# A nanobody against a fungal cyclin N-terminal domain

A phenylalanine on one of the target's helices was the landmark of this site, its ring within reach of all three of the nanobody's CDR loops. The target was a cyclin N-terminal domain-containing protein from Auriculariales sp. MPI-PUGE-AT-0066. Nothing was measured: every structure and outcome here came from prediction.

Target sequence: MKLEYHRLASKLALYLKPIAKYCATFIADLGSSPNSEKLVDYIVWSIRRTRLRAWRGTACGALILLGRLKEQSQIVVGGSVWRSGRRVWILAFMLAGKSLVDNCFDQQAWAEMAKTMMTREMLDRLEREWCRTLDWRLVITEAERSQFSRM

Starting nanobody: QVQLQESGGGLVQAGGSLRLSCAASGRTFSLLSMGWFRQAPGKEREFVTAINWLGNYTNYADSVKGRFTISRDNAKNTAYLQMNSLKPEDTAVYYCAGRYVLISRSDEQYHYWGQGTQVTVSS

In silico complex, binder last:
Amino acid sequence: MKLEYHRLASKLALYLKPIAKYCATFIADLGSSPNSEKLVDYIVWSIRRTRLRAWRGTACGALILLGRLKEQSQIVVGGSVWRSGRRVWILAFMLAGKSLVDNCFDQQAWAEMAKTMMTREMLDRLEREWCRTLDWRLVITEAERSQFSRM
Amino acid sequence: QVQLQESGGGLVQAGGSLRLSCAASGRTFSLLSMGWFRQAPGKEREFVTAINWLGNYTNYADSVKGRFTISRDNAKNTAYLQMNSLKPEDTAVYYCAGRYVLISRSDEQYHYWGQGTQVTVSS
Repeated sequence: MKLEYHRLASKLALYLKPIAKYCATFIADLGSSPNSEKLVDYIVWSIRRTRLRAWRGTACGALILLGRLKEQSQIVVGGSVWRSGRRVWILAFMLAGKSLVDNCFDQQAWAEMAKTMMTREMLDRLEREWCRTLDWRLVITEAERSQFSRM
Repeated sequence: QVQLQESGGGLVQAGGSLRLSCAASGRTFSLLSMGWFRQAPGKEREFVTAINWLGNYTNYADSVKGRFTISRDNAKNTAYLQMNSLKPEDTAVYYCAGRYVLISRSDEQYHYWGQGTQVTVSS
């Protein structure tokens, strides 16, 4: 049982890795920071950890929201957080998850996923700052999501 | 900040061809979806075509389908518009535009704009 679970988990990680590489490349280029295997691995882990049925749409939604943030404001909002690709990813993924998925994780669950990178208080503050920068336009339309079916 | 610059416009006879280029500054070109819009004298700016940031999804206005082809070369930070079988009604100032990730037919959705290049198609 444990060995078969590890085999299935390994297969899922390999399936997710190409998509995580797209996301990591996007984040690195957006913030002018180096791409890293640590970021790719964190993206894979975070997708698996959330077990979201619509995880592909949520990951794509995260990239859409990051694009909107870049268009509306300097990515340096929140200071040094933008130099951490993992922090950038989890904030974007959280906002997209909340926008796209009914019964998404509560805030404590998100804080637990982010605990090695930021406190609950920092997570809450950055969420509010990013929502304000986006002027609370968090909706990701079906037409927008359909463009990601070709990723 | 992204800056866009069009080139390749000019005068061409009906039935002829032109290729427009849109050169982008900065390393974020690979994240931009690129669009082409045009504006004829006395008319509103209209959508021509767009290509997503990955280069694998395109959209064309009905009036240019089969005649125009959008493409991109991320290594050169450049988008292209190949215009074939040109007609006098294609005469306009052509603008390239950029936005992160998604294409749109709506010009107000694009954040970055070039200065435009004139295309004139004579009878």

Numbering runs sequentially along each chain, without an antibody scheme. That ring, Phe26, belonged to a nonpolar patch with Tyr22, Leu63, Ile64 and Phe148, bordered by Asp29, Glu71, Gln147 and Arg150. Each step edited the nanobody and was compared with the current lead, initially the starting design.

## Step 1: tyrosine 57 to leucine, arginine 99 to histidine, tyrosine 100 to serine

Against the target, tyrosine 57 to leucine, arginine 99 to histidine and tyrosine 100 to serine made for a far worse predicted binder. In CDR2, Tyr57 had rested on the target's Gln147 and Arg150. In CDR3, Arg99 had grazed Glu71, while Tyr100 covered Leu30, Gly67, Lys70 and Glu71. The variant had no reliable placement. Losing two broad rings was a plausible cause, though no single edit could be blamed.

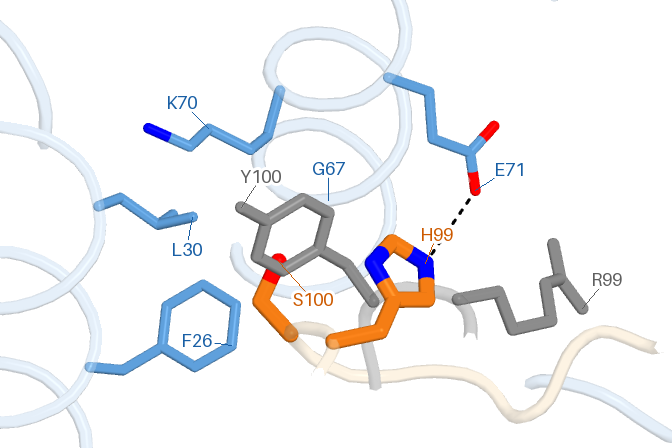
Tyrosine 100 to serine and arginine 99 to histidine near Gly67, Lys70 and Glu71, with old side chains gray, new ones orange and target residues blue. Only one of the repeated predictions is pictured each time, with dashes for its possible hydrogen bonds; some don't hold up in repeat predictions, and the text doesn't count them.

## Step 2: asparagine 56 to serine

For the asparagine 56 to serine variant, predicted binding stayed about the same. In CDR2, Asn56 had lain against the target's Arg150 and hydrogen-bonded to its backbone; serine only brushed that residue and Gln147. Elsewhere, the nanobody's Asn52 bonded to the Gln147 backbone and Trp53 reached Phe148, while Arg27 lost its salt bridge to Asp29. These shifts may have cancelled out, and the lead stood.

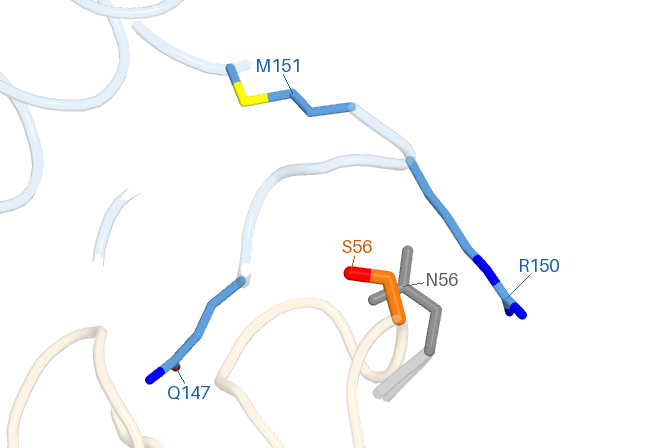
Asparagine 56 to serine beside the target's Gln147, Arg150 and Met151.

## Step 3: tyrosine 57 to glutamate

Changing tyrosine 57 to glutamate was expected to reduce affinity. A carboxylate might have paired with the target's Arg150, but no dependable pose emerged. The ring's flat surface against Gln147 and Arg150 was probably worth more than an opposite charge.

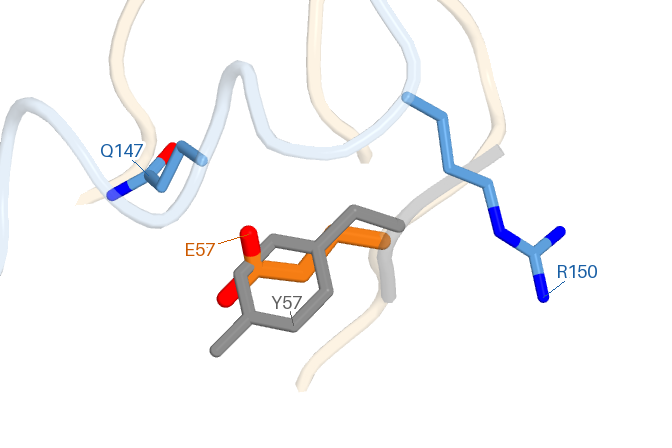
Tyrosine 57 to glutamate beside the target's Gln147 and Arg150.

## Step 4: histidine 111 to leucine

Histidine 111 to leucine made for an essentially unchanged binder in the prediction. Both side chains at this CDR3 position leaned on the target's Glu71, so the imidazole seemed dispensable. The nanobody's Arg99 gained a salt bridge to Glu71 without evident benefit, and the edit was not kept.

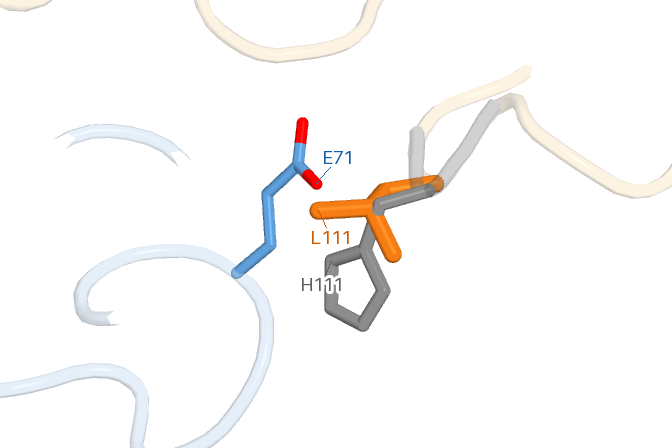
Histidine 111 to leucine next to the target's Glu71.

## Step 5: leucine 31 to glutamine, arginine 99 to tyrosine, tyrosine 100 to glutamine

With leucine 31 to glutamine, arginine 99 to tyrosine and tyrosine 100 to glutamine, computed binding deteriorated. Leu31 in CDR1 had sat against the target's Phe26, Asp29 and Leu30, with Tyr100 also touching Leu30. Polar amides may have suited that greasy surface poorly, but the pose was uncertain and the three effects could not be separated.

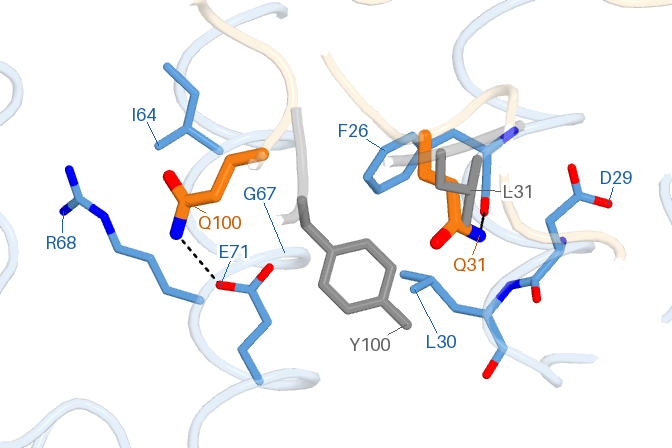
Tyrosine 100 to glutamine and leucine 31 to glutamine near the target's Phe26, Leu30 and Glu71.

## Step 6: valine 101 to isoleucine

Incorporating valine 101 to isoleucine was predicted to lower affinity. Val101 in CDR3 had nestled against the target's Phe26 and Phe148. Isoleucine added just one carbon, yet the complex could no longer be modelled with confidence, suggesting a snug space.

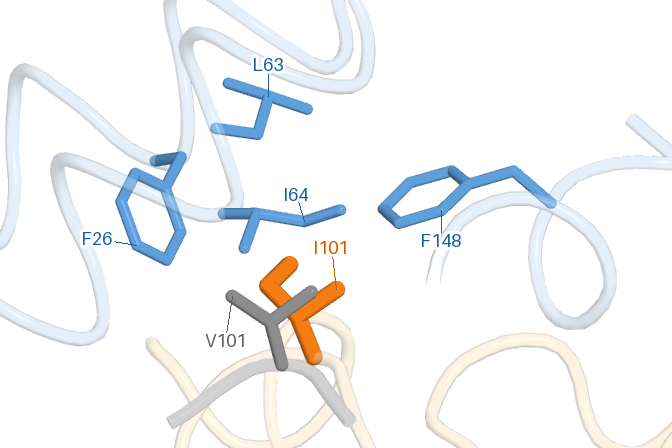
Valine 101 to isoleucine among the target's Phe26, Leu63, Ile64 and Phe148.

## Step 7: asparagine 56 to leucine

Against the target, asparagine 56 to leucine made for a better predicted binder, and it became the current lead. Leucine gave up asparagine's hydrogen bond but still lay against the target's Arg150. The nanobody's Asn52 gained its bond to Gln147 and Arg27 lost its salt bridge, but both had also happened with serine. The likelier explanation was nonpolar contact with the arginine's aliphatic stem.

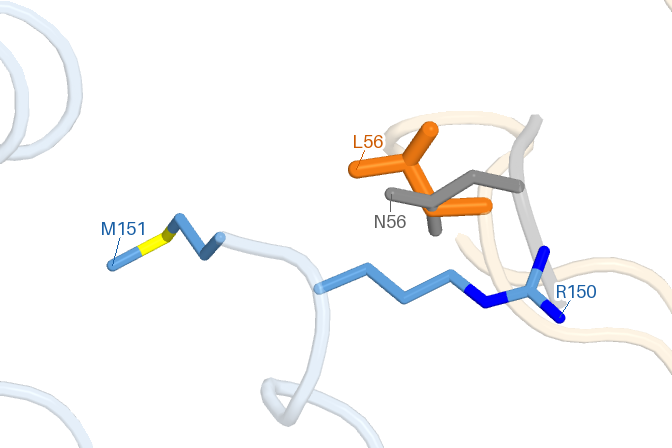
Asparagine 56 to leucine beside the target's Arg150 and Met151.

## Step 8: serine 30 to threonine

For the serine 30 to threonine variant, modelled binding persisted much as before. Either hydroxyl at this CDR1 position could hydrogen-bond to the target's Asp29, and the extra methyl apparently added nothing. Serine stayed.

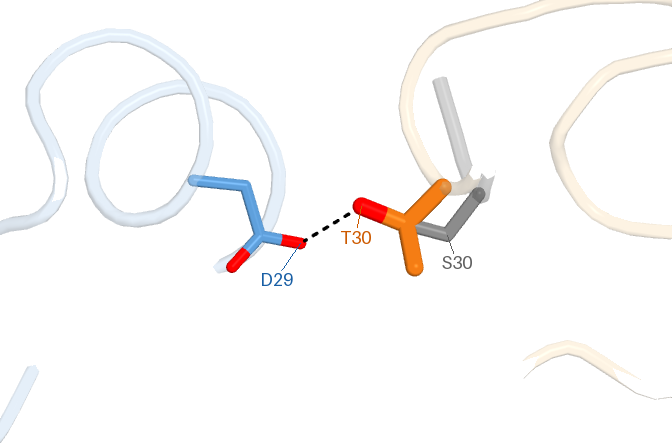
Serine 30 to threonine next to the target's Asp29.

## Step 9: leucine 54 to phenylalanine

Leucine 54 to phenylalanine was predicted to boost affinity greatly, and was carried forward. Leu54 in CDR2 had touched the target's Tyr22 and Met151; phenylalanine kept both and extended to Phe148. A ring probably filled this aromatic and sulfur-bearing corner more completely. The salt bridge from the nanobody's Arg99 to Glu71 also appeared, though it had brought no clear gain in step 4.

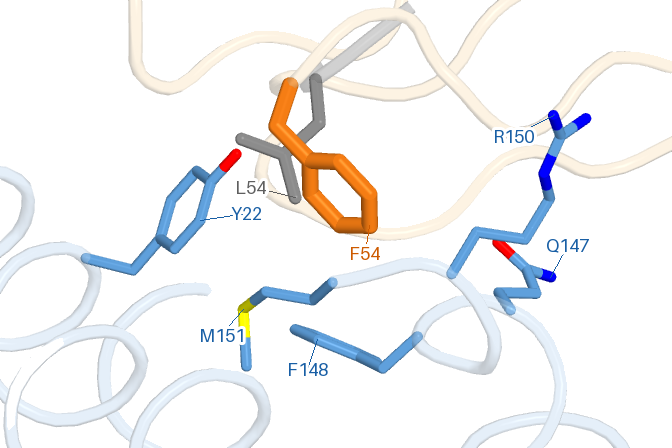
Leucine 54 to phenylalanine among the target's Tyr22, Phe148 and Met151.

## Step 10: valine 101 to methionine

Valine 101 to methionine made for a far worse binder in the model. In the current lead, valine touched the target's Phe26, Ile64 and Phe148; with methionine there was no trustworthy pose. As with isoleucine, the larger side chain probably lacked room.

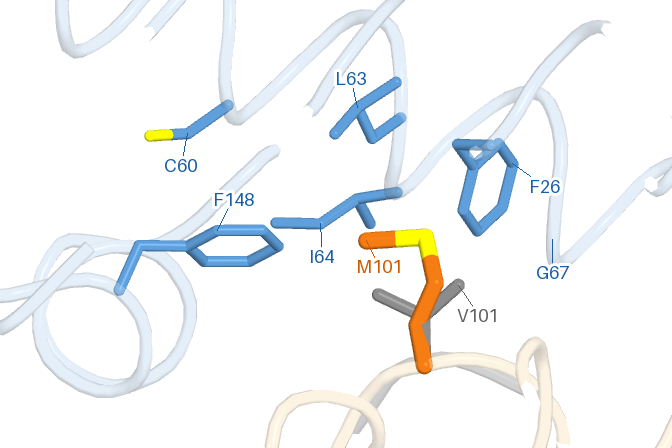
Valine 101 to methionine, overlaid on the earlier design's pose, near the target's Phe26, Leu63, Ile64 and Phe148.

## Step 11: asparagine 52 to tryptophan

For the asparagine 52 to tryptophan variant, predicted binding deteriorated sharply. In CDR2, Asn52 had bonded to the backbone of the target's Gln147. Tryptophan also bonded to Gln147 and pressed against it, Phe148 and Met151. However, the nanobody's Trp53 lost Leu63 and Phe148, and Phe54 lost Phe148. The indole seemed to have displaced better-placed neighbors, which a new contact between Tyr57 and Arg150 did not offset.

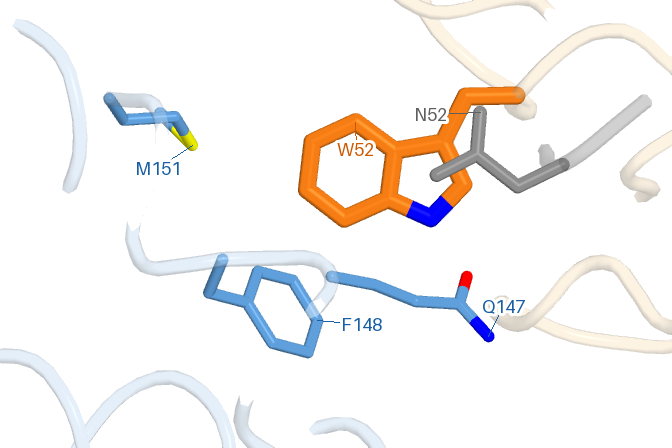
Asparagine 52 to tryptophan against the target's Gln147, Phe148 and Met151.

## Step 12: leucine 56 to asparagine, tyrosine 57 to phenylalanine, valine 101 to methionine

Combining leucine 56 to asparagine, tyrosine 57 to phenylalanine and valine 101 to methionine was expected to reduce affinity severely. Leu56 had engaged the target's Arg150, and Tyr57 its Gln147, but the variant could not be placed reliably. Met101 alone had already been very damaging and Asn56 reversed an earlier gain, so little could be learned about Phe57.

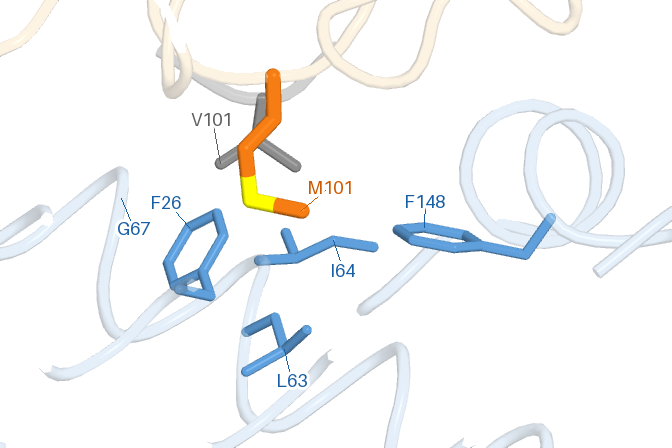
Valine 101 to methionine near the target's Phe26, Leu63, Ile64 and Phe148.

## Step 13: leucine 31 to phenylalanine

Against the target, leucine 31 to phenylalanine made for a much poorer predicted binder. The ring kept contact with the target's Phe26 but traded Asp29 and Leu30 for Thr25. The nanobody's Ser30 lost its bond to Asp29, Trp53 lost Phe26 while gaining Met151, and Arg99 lost its salt bridge. The added bulk probably pushed the surrounding loops out of position.

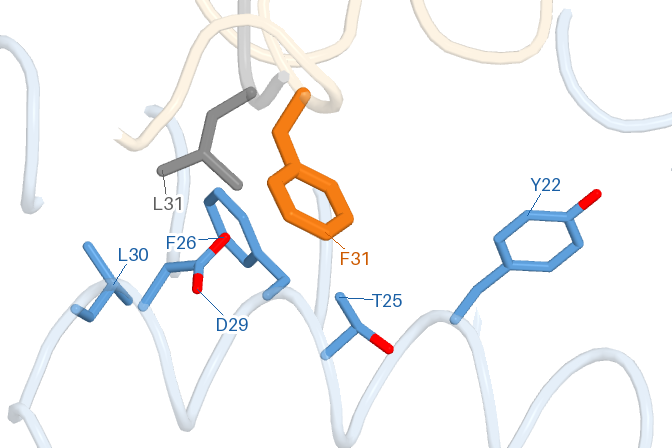
Leucine 31 to phenylalanine near the target's Thr25, Phe26, Asp29 and Leu30.

## Step 14: leucine 31 to isoleucine

For the leucine 31 to isoleucine variant, computed binding held about level. Isoleucine retained the target's Phe26 and Leu30 but let go of Asp29, while the nanobody's Val101 picked up Leu63. A side chain of equal size was apparently tolerated, and the lead stood.

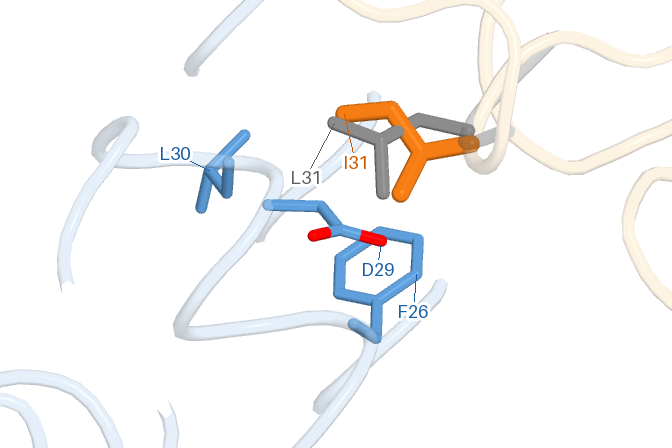
Leucine 31 to isoleucine beside the target's Phe26, Asp29 and Leu30.

## Step 15: phenylalanine 29 to threonine, leucine 31 to glycine, histidine 111 to lysine

Incorporating phenylalanine 29 to threonine, leucine 31 to glycine and histidine 111 to lysine was predicted to raise affinity, and all three entered the lead. In CDR1, Phe29 had made no consistent target contact, whereas Thr29 hydrogen-bonded through its backbone to the target's Asp29. Gly31 only grazed Phe26, but the nanobody's Thr28 settled against Asp29, Leu30 and Lys70, suggesting that the loop had reseated.

In CDR3, Lys111 kept histidine's contact with Glu71, and its longer reach added hydrogen bonds to that residue's backbone and to Ser73. The gain came despite Trp53 losing Leu63 and Phe148, and Arg99 its salt bridge. No edit was tested alone, so the credit belonged to the set.

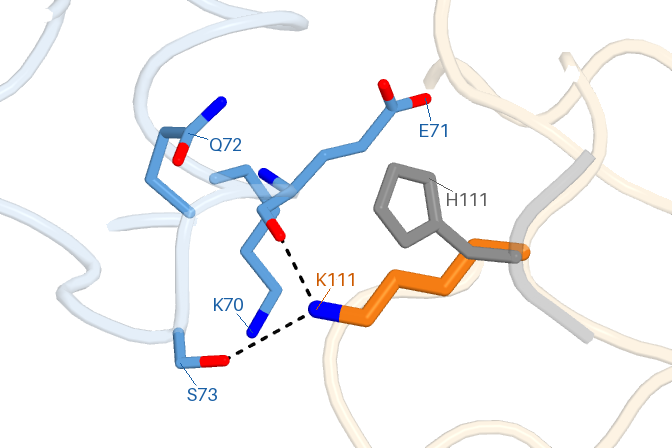
Histidine 111 to lysine beside the target's Glu71, Gln72 and Ser73.

## Step 16: glycine 31 to tyrosine

Glycine 31 to tyrosine made for a far worse modelled binder. Glycine's slight touch on the target's Phe26 might have suggested space to fill, but tyrosine left no credible pose. As with phenylalanine, a ring here probably crowded the interface, and the loop may also have needed glycine's flexibility.

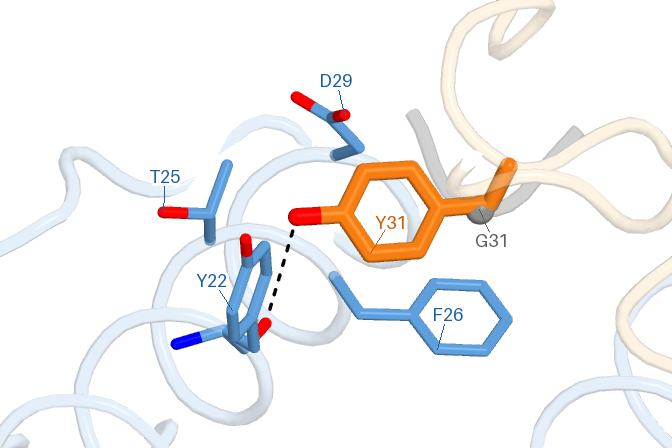
Glycine 31 to tyrosine near the target's Tyr22, Thr25, Phe26 and Asp29.

## The final design

The best design came from step 15, with a confidently modelled interface and far better predicted binding than the start. It carried phenylalanine 29 to threonine, leucine 31 to glycine, leucine 54 to phenylalanine, asparagine 56 to leucine and histidine 111 to lysine.

Final nanobody: QVQLQESGGGLVQAGGSLRLSCAASGRTTSGLSMGWFRQAPGKEREFVTAINWFGLYTNYADSVKGRFTISRDNAKNTAYLQMNSLKPEDTAVYYCAGRYVLISRSDEQYKYWGQGTQVTVSS

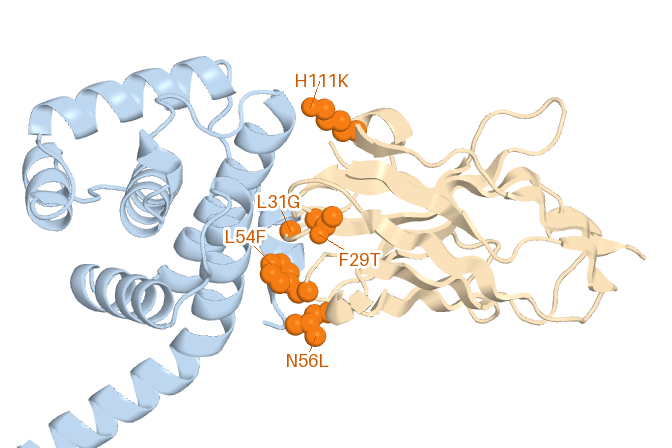
The whole final complex, with the target pale blue, the nanobody pale orange and side chains that differ from the start as orange spheres.

## What this target wants

The predictions favored a closely fitted nonpolar core. The nanobody's Phe54 met the target's Tyr22, Leu63, Phe148 and Met151, while compact Val101 sat against Phe26, Leu63, Ile64 and Phe148. Trp53 and Tyr100 flanked Phe26, and Leu102 covered Ile64, Glu144 and Gln147, although none of those three was varied alone.

At the rim, the models preferred leucine at 56 against the target's Arg150, tyrosine at 57 and a small hydrogen-bonding residue at 52 by Gln147, and a hydroxyl at 30 for Asp29. Thr29, Gly31 and Lys111 were favored as a group.

The edits to avoid, by these predictions, were larger side chains at 101, tryptophan at 52, aromatic rings at 31 and glutamate at 57. Salt bridges tracked the outcomes poorly, and added bulk helped where it appeared to fill space without displacing a neighbor.